# Fitting a nanobody to an Hpt domain

An arginine on a target helix hydrogen-bonds to the CDR2 loop of the starting nanobody, beside a patch of nonpolar side chains. The target is an Hpt domain-containing protein from Raoultibacter. Every structure and binding verdict here is a prediction from a modelled interface, not a measurement.

Target sequence: MLDETQIDDLIAHGVDYRGGVERFGGNAAMFEKFIFRYLDDDHYELLVQAIEAGDAEEGFRVAHTLKGVVGNLSFASYFELLEPLTEALRAGDIDAARPLMPSVAKAHEDVTAALERTRS

Starting nanobody: QVQLVESGGGLVQAGGSLRLSCAASGSAGQWEHGGWYRQAPGKQRELVAVIFPRYDGTYADSVEGRSTISSDNAKNTVYLQLSSLKPEDTAVYYCNANSDTPTDMFGWVNYWGQGTQVTVSS

A model of the two together, with the target as the first chain:
């Protein structure tokens, strides 16, 4: 379904494509269908809103969910960036969470742009 | 330690329906995601359906339109409803489940239970 150039672009932008396909039992078509669902996911935007509001409780709920989403999608580097953010928010420490957001934002933008390029 | 128990298989005529269940037991918490695999004699294990929190199920082409994956978090159980069954659907069906966020996405069910046999007669 995807060609090798498209796969390389996804990998370069944070998608552990071969690991994801392996976890889908070698079913690349199912994995490829699944990762594009991220383009309809709103948890990143909700996370940004919670951080801007200083709302650590809502931030934790959203970050925890988003971490699960990107982990299931095999966005491994994005997942790793969300781990310390989620723990800061679990502790109620918005001031520790805020400086972690730029790296999370970049990971989000990278996978989103790569998915958009691949879909078009 | 989490244990997965598949049930609901059996012998059914073509065109029939079955509902498979996958219950998590032991120290399992809330059900976070689930998947169903199958293995027919002499064939490789193939993924049939997956469900994740907040998403509809995703299905292999071979069962799309004839299957529904769902979850009941109160029972820590994931279901696979199969309808319009065909002899080609004859297989042992296995599940996976995770009761937590998939911090360990790479460790989707490392153990396969005994599975549940589905046999579809013509």
């Amino acid at each position: 379904m995807l060609d090798e150039t498209q796969i390389d672009d996804l990998i370069a932008h944070g998608v552990d494509y071969r690991g994801g396909v392996e976890r889908f039992g070698g079913n690349a078509a199912m994995f490829e269908k699944f990762i594009f669902r991220y383009l309809d996911d709103d948890h990143y935007e909700l996370l940004v809103q919670a951080i801007e509001a200083g709302d650590a409780e809502e931030g934790f709920r959203v970050a925890h969910t988003l971490k699960g989403v990107v982990g299931n999608l095999s966005f491994a580097s994005y997942f790793e960036l969300l781990e310390p953010l989620t723990e800061a928010l679990r502790a109620g420490d918005i001031d520790a969470a805020r400086p972690l957001m730029p790296s999370v934002a970049k990971a989000h933008e990278d996978v989103t742009a790569a998915l958009e390029r691949t879909r078009s | 330690q989490v244990q997965l128990v598949e049930s609901g298989g059996g012998l059914v005529q073509a065109g029939g329906s079955l509902r498979l269940s996958c219950a998590a037991s032991g120290s399992a918490g809330q059900w976070e995601h689930g998947g169903w695999y199958r293995q027919a004699p002499g064939k490789q294990r193939e993924l049939v359906a997956v469900i994740f929190p907040r998403y509809d199920g995703t299905y292999a082409d071979s069962v799309e339109g004839r299957s529904t994956i769902s979850s009941d978090n109160a029972k820590n159980t994931v279901y696979l409803q199969l309808s319009s069954l065909k002899p080609e659907d004859t297989a042992v069906y296995y599940c996976n489940a995770n009761s937590d966020t998939p911090t360990d996405m790479f460790g989707w069910v490392n153990y396969w239970g005994q599975g549940t046999q589905v046999t579809v007669s013509s």

Numbering runs sequentially along each chain and follows no antibody scheme. The arginine is target R37, and the patch includes target F24, M30 and F34. All substitutions are in the binder.

## The aromatic side chains of CDR2 and CDR3

Problem 1. Does F106L strengthen binding to the target?

Solution. No, predicted binding stays about the same. In CDR3, F106 rests against target R23, while leucine finds no lasting contact. The ring seems to contribute little in this pose, and the starting design stays.

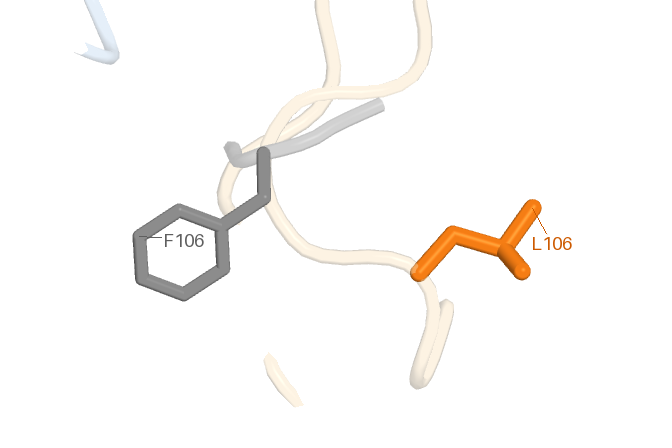
F106L with the old binder laid onto the new pose, old side chain gray and new orange; target residues, blue in these close-ups, are too distant to appear. Only one of the repeated predictions is pictured each time, with dashes for its possible hydrogen bonds; the text goes by what most predictions agree on, which may be fewer bonds.

Problem 2. How does Y55G compare in affinity with the best design so far?

Solution. It is predicted to fall far short. Y55, in CDR2, lies against target F34 and hydrogen-bonds to target D41. Glycine can do neither, and the variant has no reliable pose, suggesting that the tyrosine is an anchor.

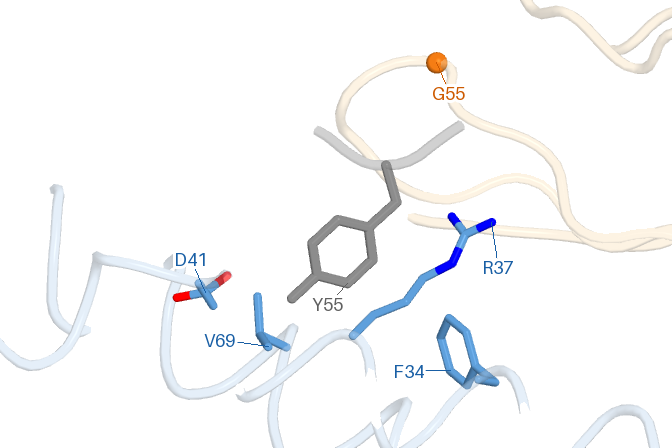
Y55G laid onto the earlier pose, with target F34, R37, D41 and V69.

Problem 3. Is complex formation favored or disfavored by F52V?

Solution. Neither, by the prediction. F52, also in CDR2, contacts target F24, F34 and N72. Valine gives up F24 but keeps the others, so a smaller nonpolar group appears sufficient. With nothing gained, F52 stays.

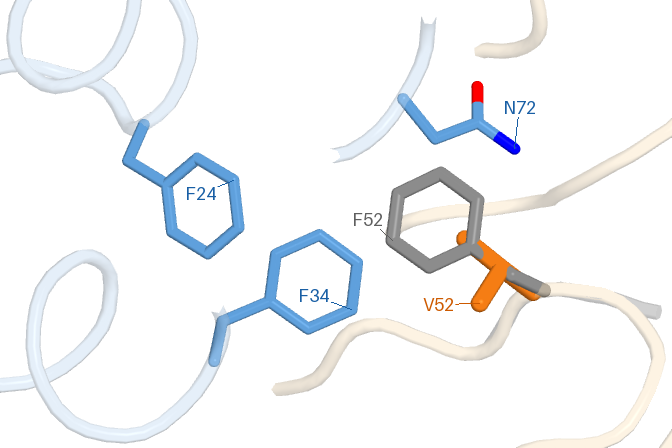
F52V with target F24, F34 and N72.

## Along CDR3

Problem 4. Make a call on N98Q: keep, cut or indifferent?

Solution. Keep; predicted binding improves. N98 has no stable contact with the target, whereas glutamine hydrogen-bonds to the backbone of target R23. One extra methylene probably brings the amide within reach. Binder F106 also gains contact with target A76.

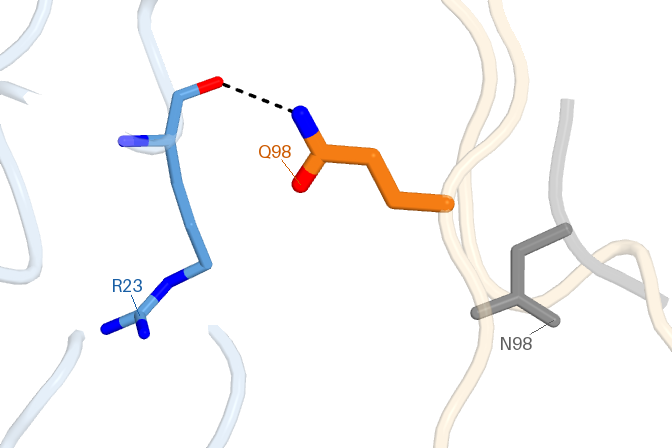
N98Q with target R23, the old binder laid onto the new pose.

Problem 5. Evaluate S99K against the best design so far, which now carries N98Q.

Solution. It is predicted to do better and is carried forward. Neither serine nor lysine at this CDR3 position holds a contact with the target, and binder Y55 loses its hydrogen bond to target D41. The contacts do not explain the gain.

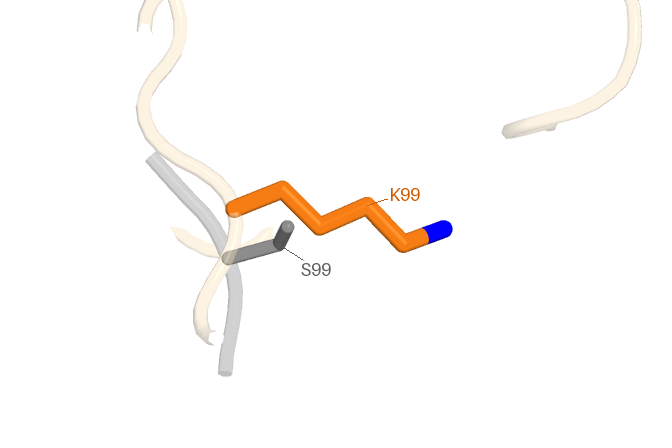
S99K, with no target residue near enough to draw.

Problem 6. Does F106V bring about stronger binding than N98Q/S99K?

Solution. No, modelled binding weakens. F106 now sits against target G71, A76 and F79, while valine only grazes G71. The salt bridge from binder D100 to target R23 also goes, as does the contact of binder W108 with target E22. Valine is probably too short. Leucine's neutral result in round 1 comes from a different pose, so it may not hold here.

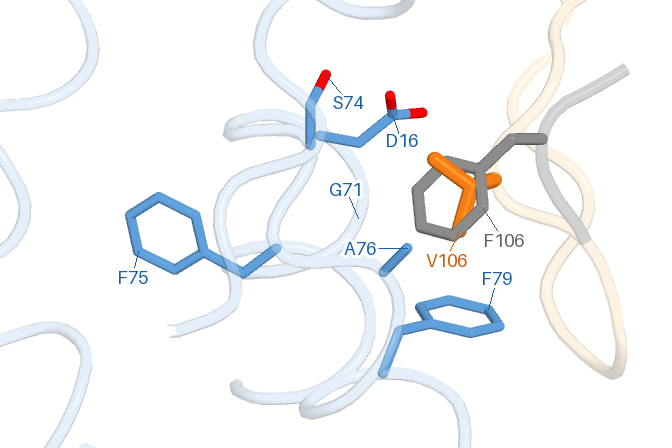
F106V with target D16, G71, S74, F75, A76 and F79.

## CDR2 and the surface around target F34 and R37

Problem 7. Does D56H strengthen binding?

Solution. No, binding is predicted to get weaker. Both aspartate and histidine hydrogen-bond to target R37 through their backbone, but the variant loses the contact between binder F106 and target F79. The larger ring may shift how the nanobody sits.

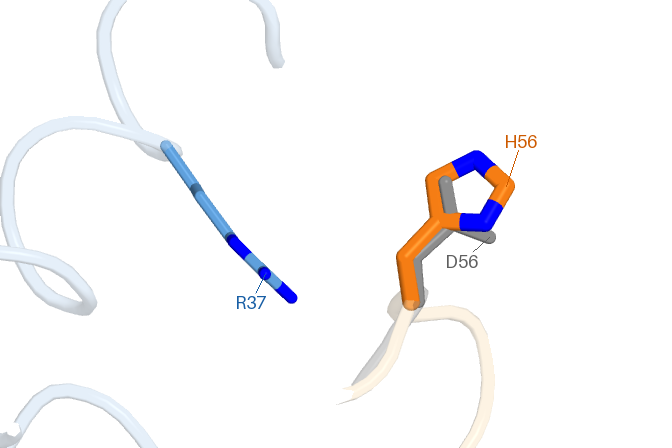
D56H with target R37.

Problem 8. How does the affinity of Y55D compare with that of the best design so far?

Solution. It falls far below it in the prediction. Y55 is now nestled against target F34 and R37, and aspartate leaves no convincing pose. A carboxylate near target D41 may be repelled, but since glycine also fares badly, loss of the ring is the simpler explanation.

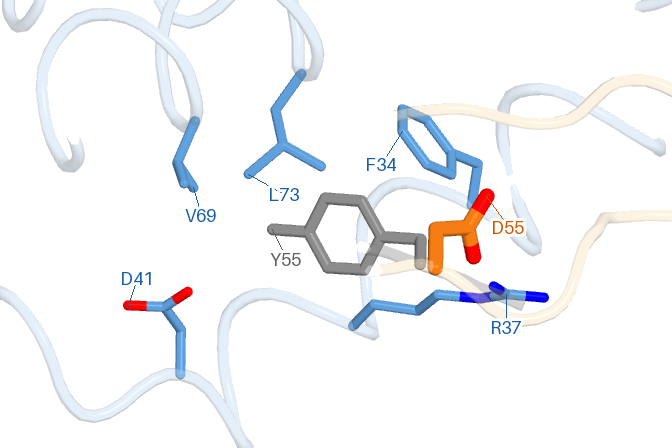
Y55D laid onto the earlier pose, with target F34, R37, D41, V69 and L73.

Problem 9. Does D56A favor or disfavor the complex?

Solution. Neither; computed binding is essentially unchanged, and D56 stays. Alanine preserves the backbone hydrogen bond to target R37. Although an aspartate beside an arginine suggests a salt bridge, the charge appears dispensable.

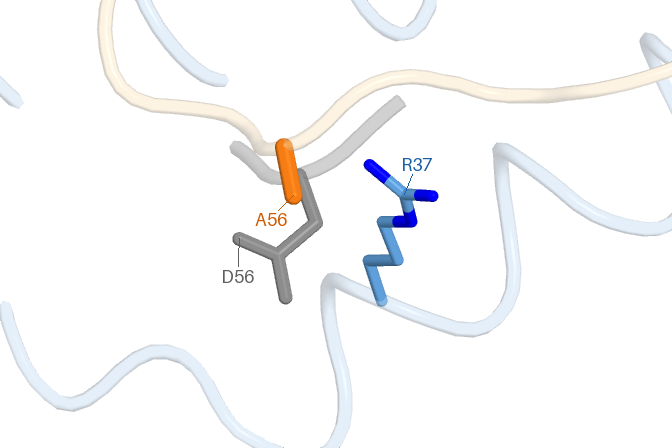
D56A with target R37.

Problem 10. Keep, cut or indifferent: what is the call on F52D?

Solution. Cut; predicted binding worsens greatly. The ring's contacts with target F24, F34 and N72 give way to a complex with no dependable pose. Since valine is tolerated, the likely trouble is the cost of burying a charge against aromatic rings.

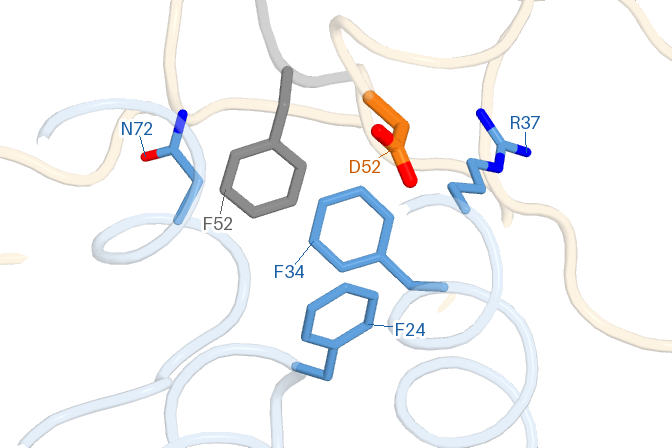
F52D laid onto the earlier pose, with target F24, F34, R37 and N72.

Problem 11. Assess D56L against the best design so far.

Solution. It is expected to do far worse. D56 bonds to target R37 through its backbone, whereas the leucine variant cannot be placed with confidence. With aspartate and alanine accepted and histidine unfavorable, this position seems to need a small side chain.

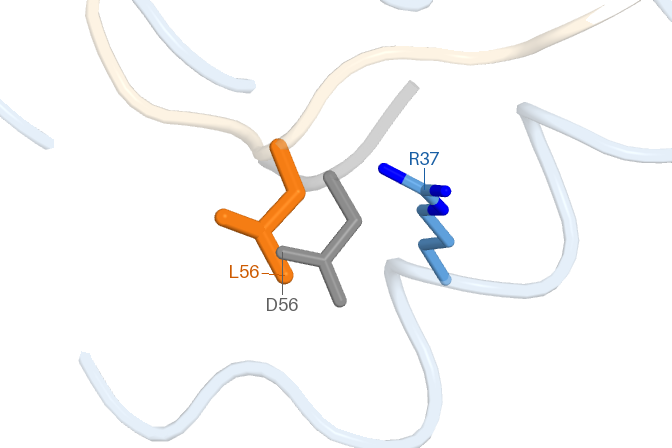
D56L with target R37.

Problem 12. Does P53Y yield stronger binding than the best design so far?

Solution. No, predicted binding weakens. P53 just brushes target N72, and tyrosine makes no persistent contact despite its size. Binder framework residue Y37 also parts from target G25. Proline restricts the backbone, so its value may lie in shaping CDR2.

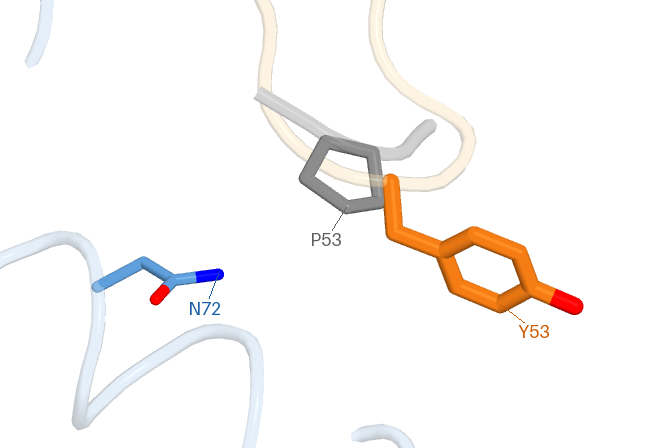
P53Y with target N72.

Problem 13. Does T58G strengthen binding?

Solution. Yes, predicted binding is far stronger, and the substitution joins N98Q/S99K. T58 presses on target M30 and K33 and hydrogen-bonds to R37, while glycine only skims target M30, F34 and R37.

The gains lie elsewhere. In CDR1, H33 and the backbone of E32 form hydrogen bonds to target N72, and binder V50 reaches target M30. Binder F52 loses target F24, M105 loses target F79, and the backbone of Y59 releases target K33. Removing the side chain plausibly lets the nanobody settle into a better overall fit.

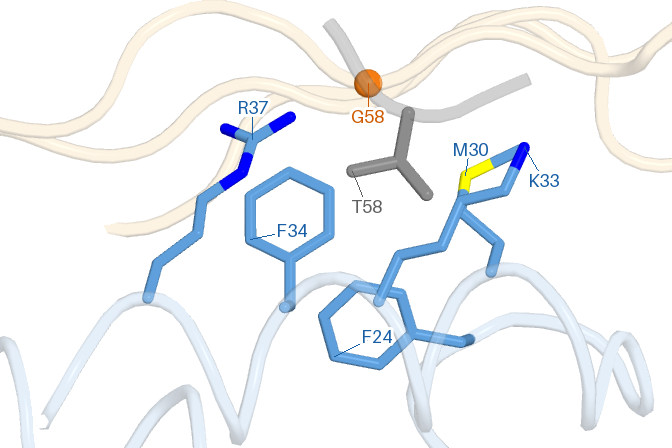
T58G with target F24, M30, K33, F34 and R37.

Problem 14. How does P53S compare with the best design so far, now T58G/N98Q/S99K?

Solution. Its predicted affinity is far lower. P53 lightly touches target V69, and serine makes no steady contact. Binder E32 loses its bond to target N72, and binder D100 leaves target F79. Binder F52 regains target F24 and binder R54 moves away from the like charge of target R61, but these do not compensate. That both large and small replacements fare badly supports a structural role for proline.

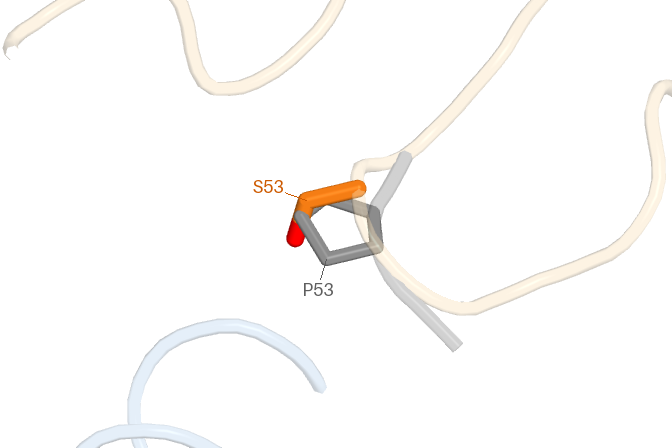
P53S, with no target residue near enough to draw.

## CDR3 beside target E80

Problem 15. Is complex formation favored or disfavored by M105N?

Solution. Neither; the prediction barely changes, and M105 stays. Methionine and asparagine both merely graze target E80, so the position appears peripheral in this pose. Binder R54 again moves away from target R61, without evident benefit.

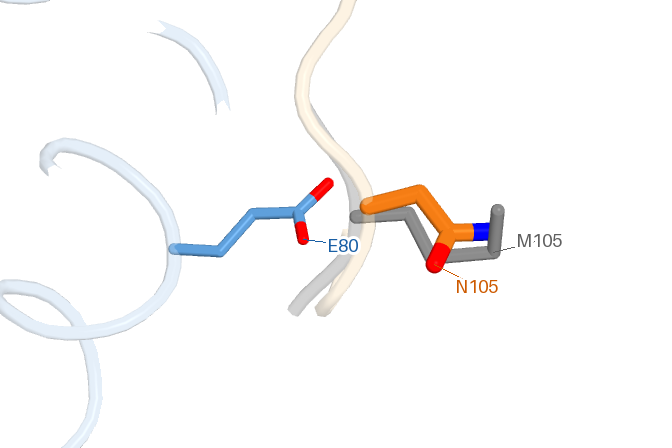
M105N with target E80.

## The whole interface

The best design overall is T58G/N98Q/S99K. It is predicted to bind far better than the start, with a confidently modelled interface.

Final nanobody: QVQLVESGGGLVQAGGSLRLSCAASGSAGQWEHGGWYRQAPGKQRELVAVIFPRYDGGYADSVEGRSTISSDNAKNTVYLQLSSLKPEDTAVYYCNAQKDTPTDMFGWVNYWGQGTQVTVSS

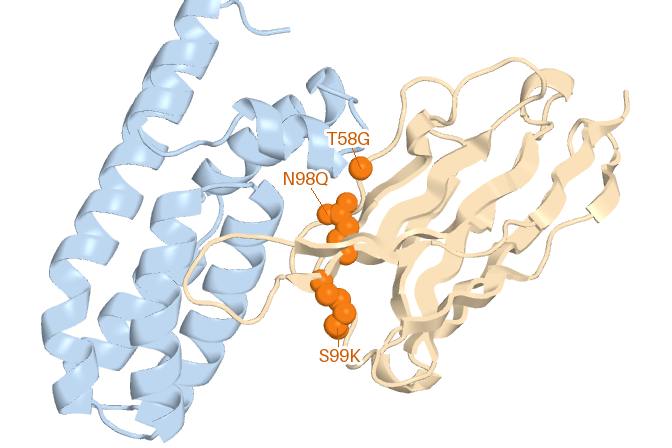
The final complex, target pale blue and binder pale orange, with side chains that differ from the start as orange spheres.

The predictions favor a nonpolar core, with binder L47, V50 and F52 covering target F24, M30 and F34. Position 52 accepts phenylalanine or valine. Position 55 favors tyrosine, which in the final model lies against target F34, R37, V69 and L73 and again hydrogen-bonds to D41. Around these, CDR2 does best with proline at 53, a small residue at 56 and glycine at 58, while the backbone of 56 and 57 engages target R37.

In CDR3, the predictions favor glutamine at 98, which joins D100 and W108 around target R23, and phenylalanine at 106 against target G71, A76 and F79. Lysine at 99 helps for reasons that remain unclear. CDR1 hydrogen-bonds to target N72, and binder D61 pairs with target K33, though neither is tested directly.

The changes to avoid, by these predictions, are aspartate at 52, loss of the ring at 55, bulk at 56, replacement of P53, and a side chain as short as valine at 106.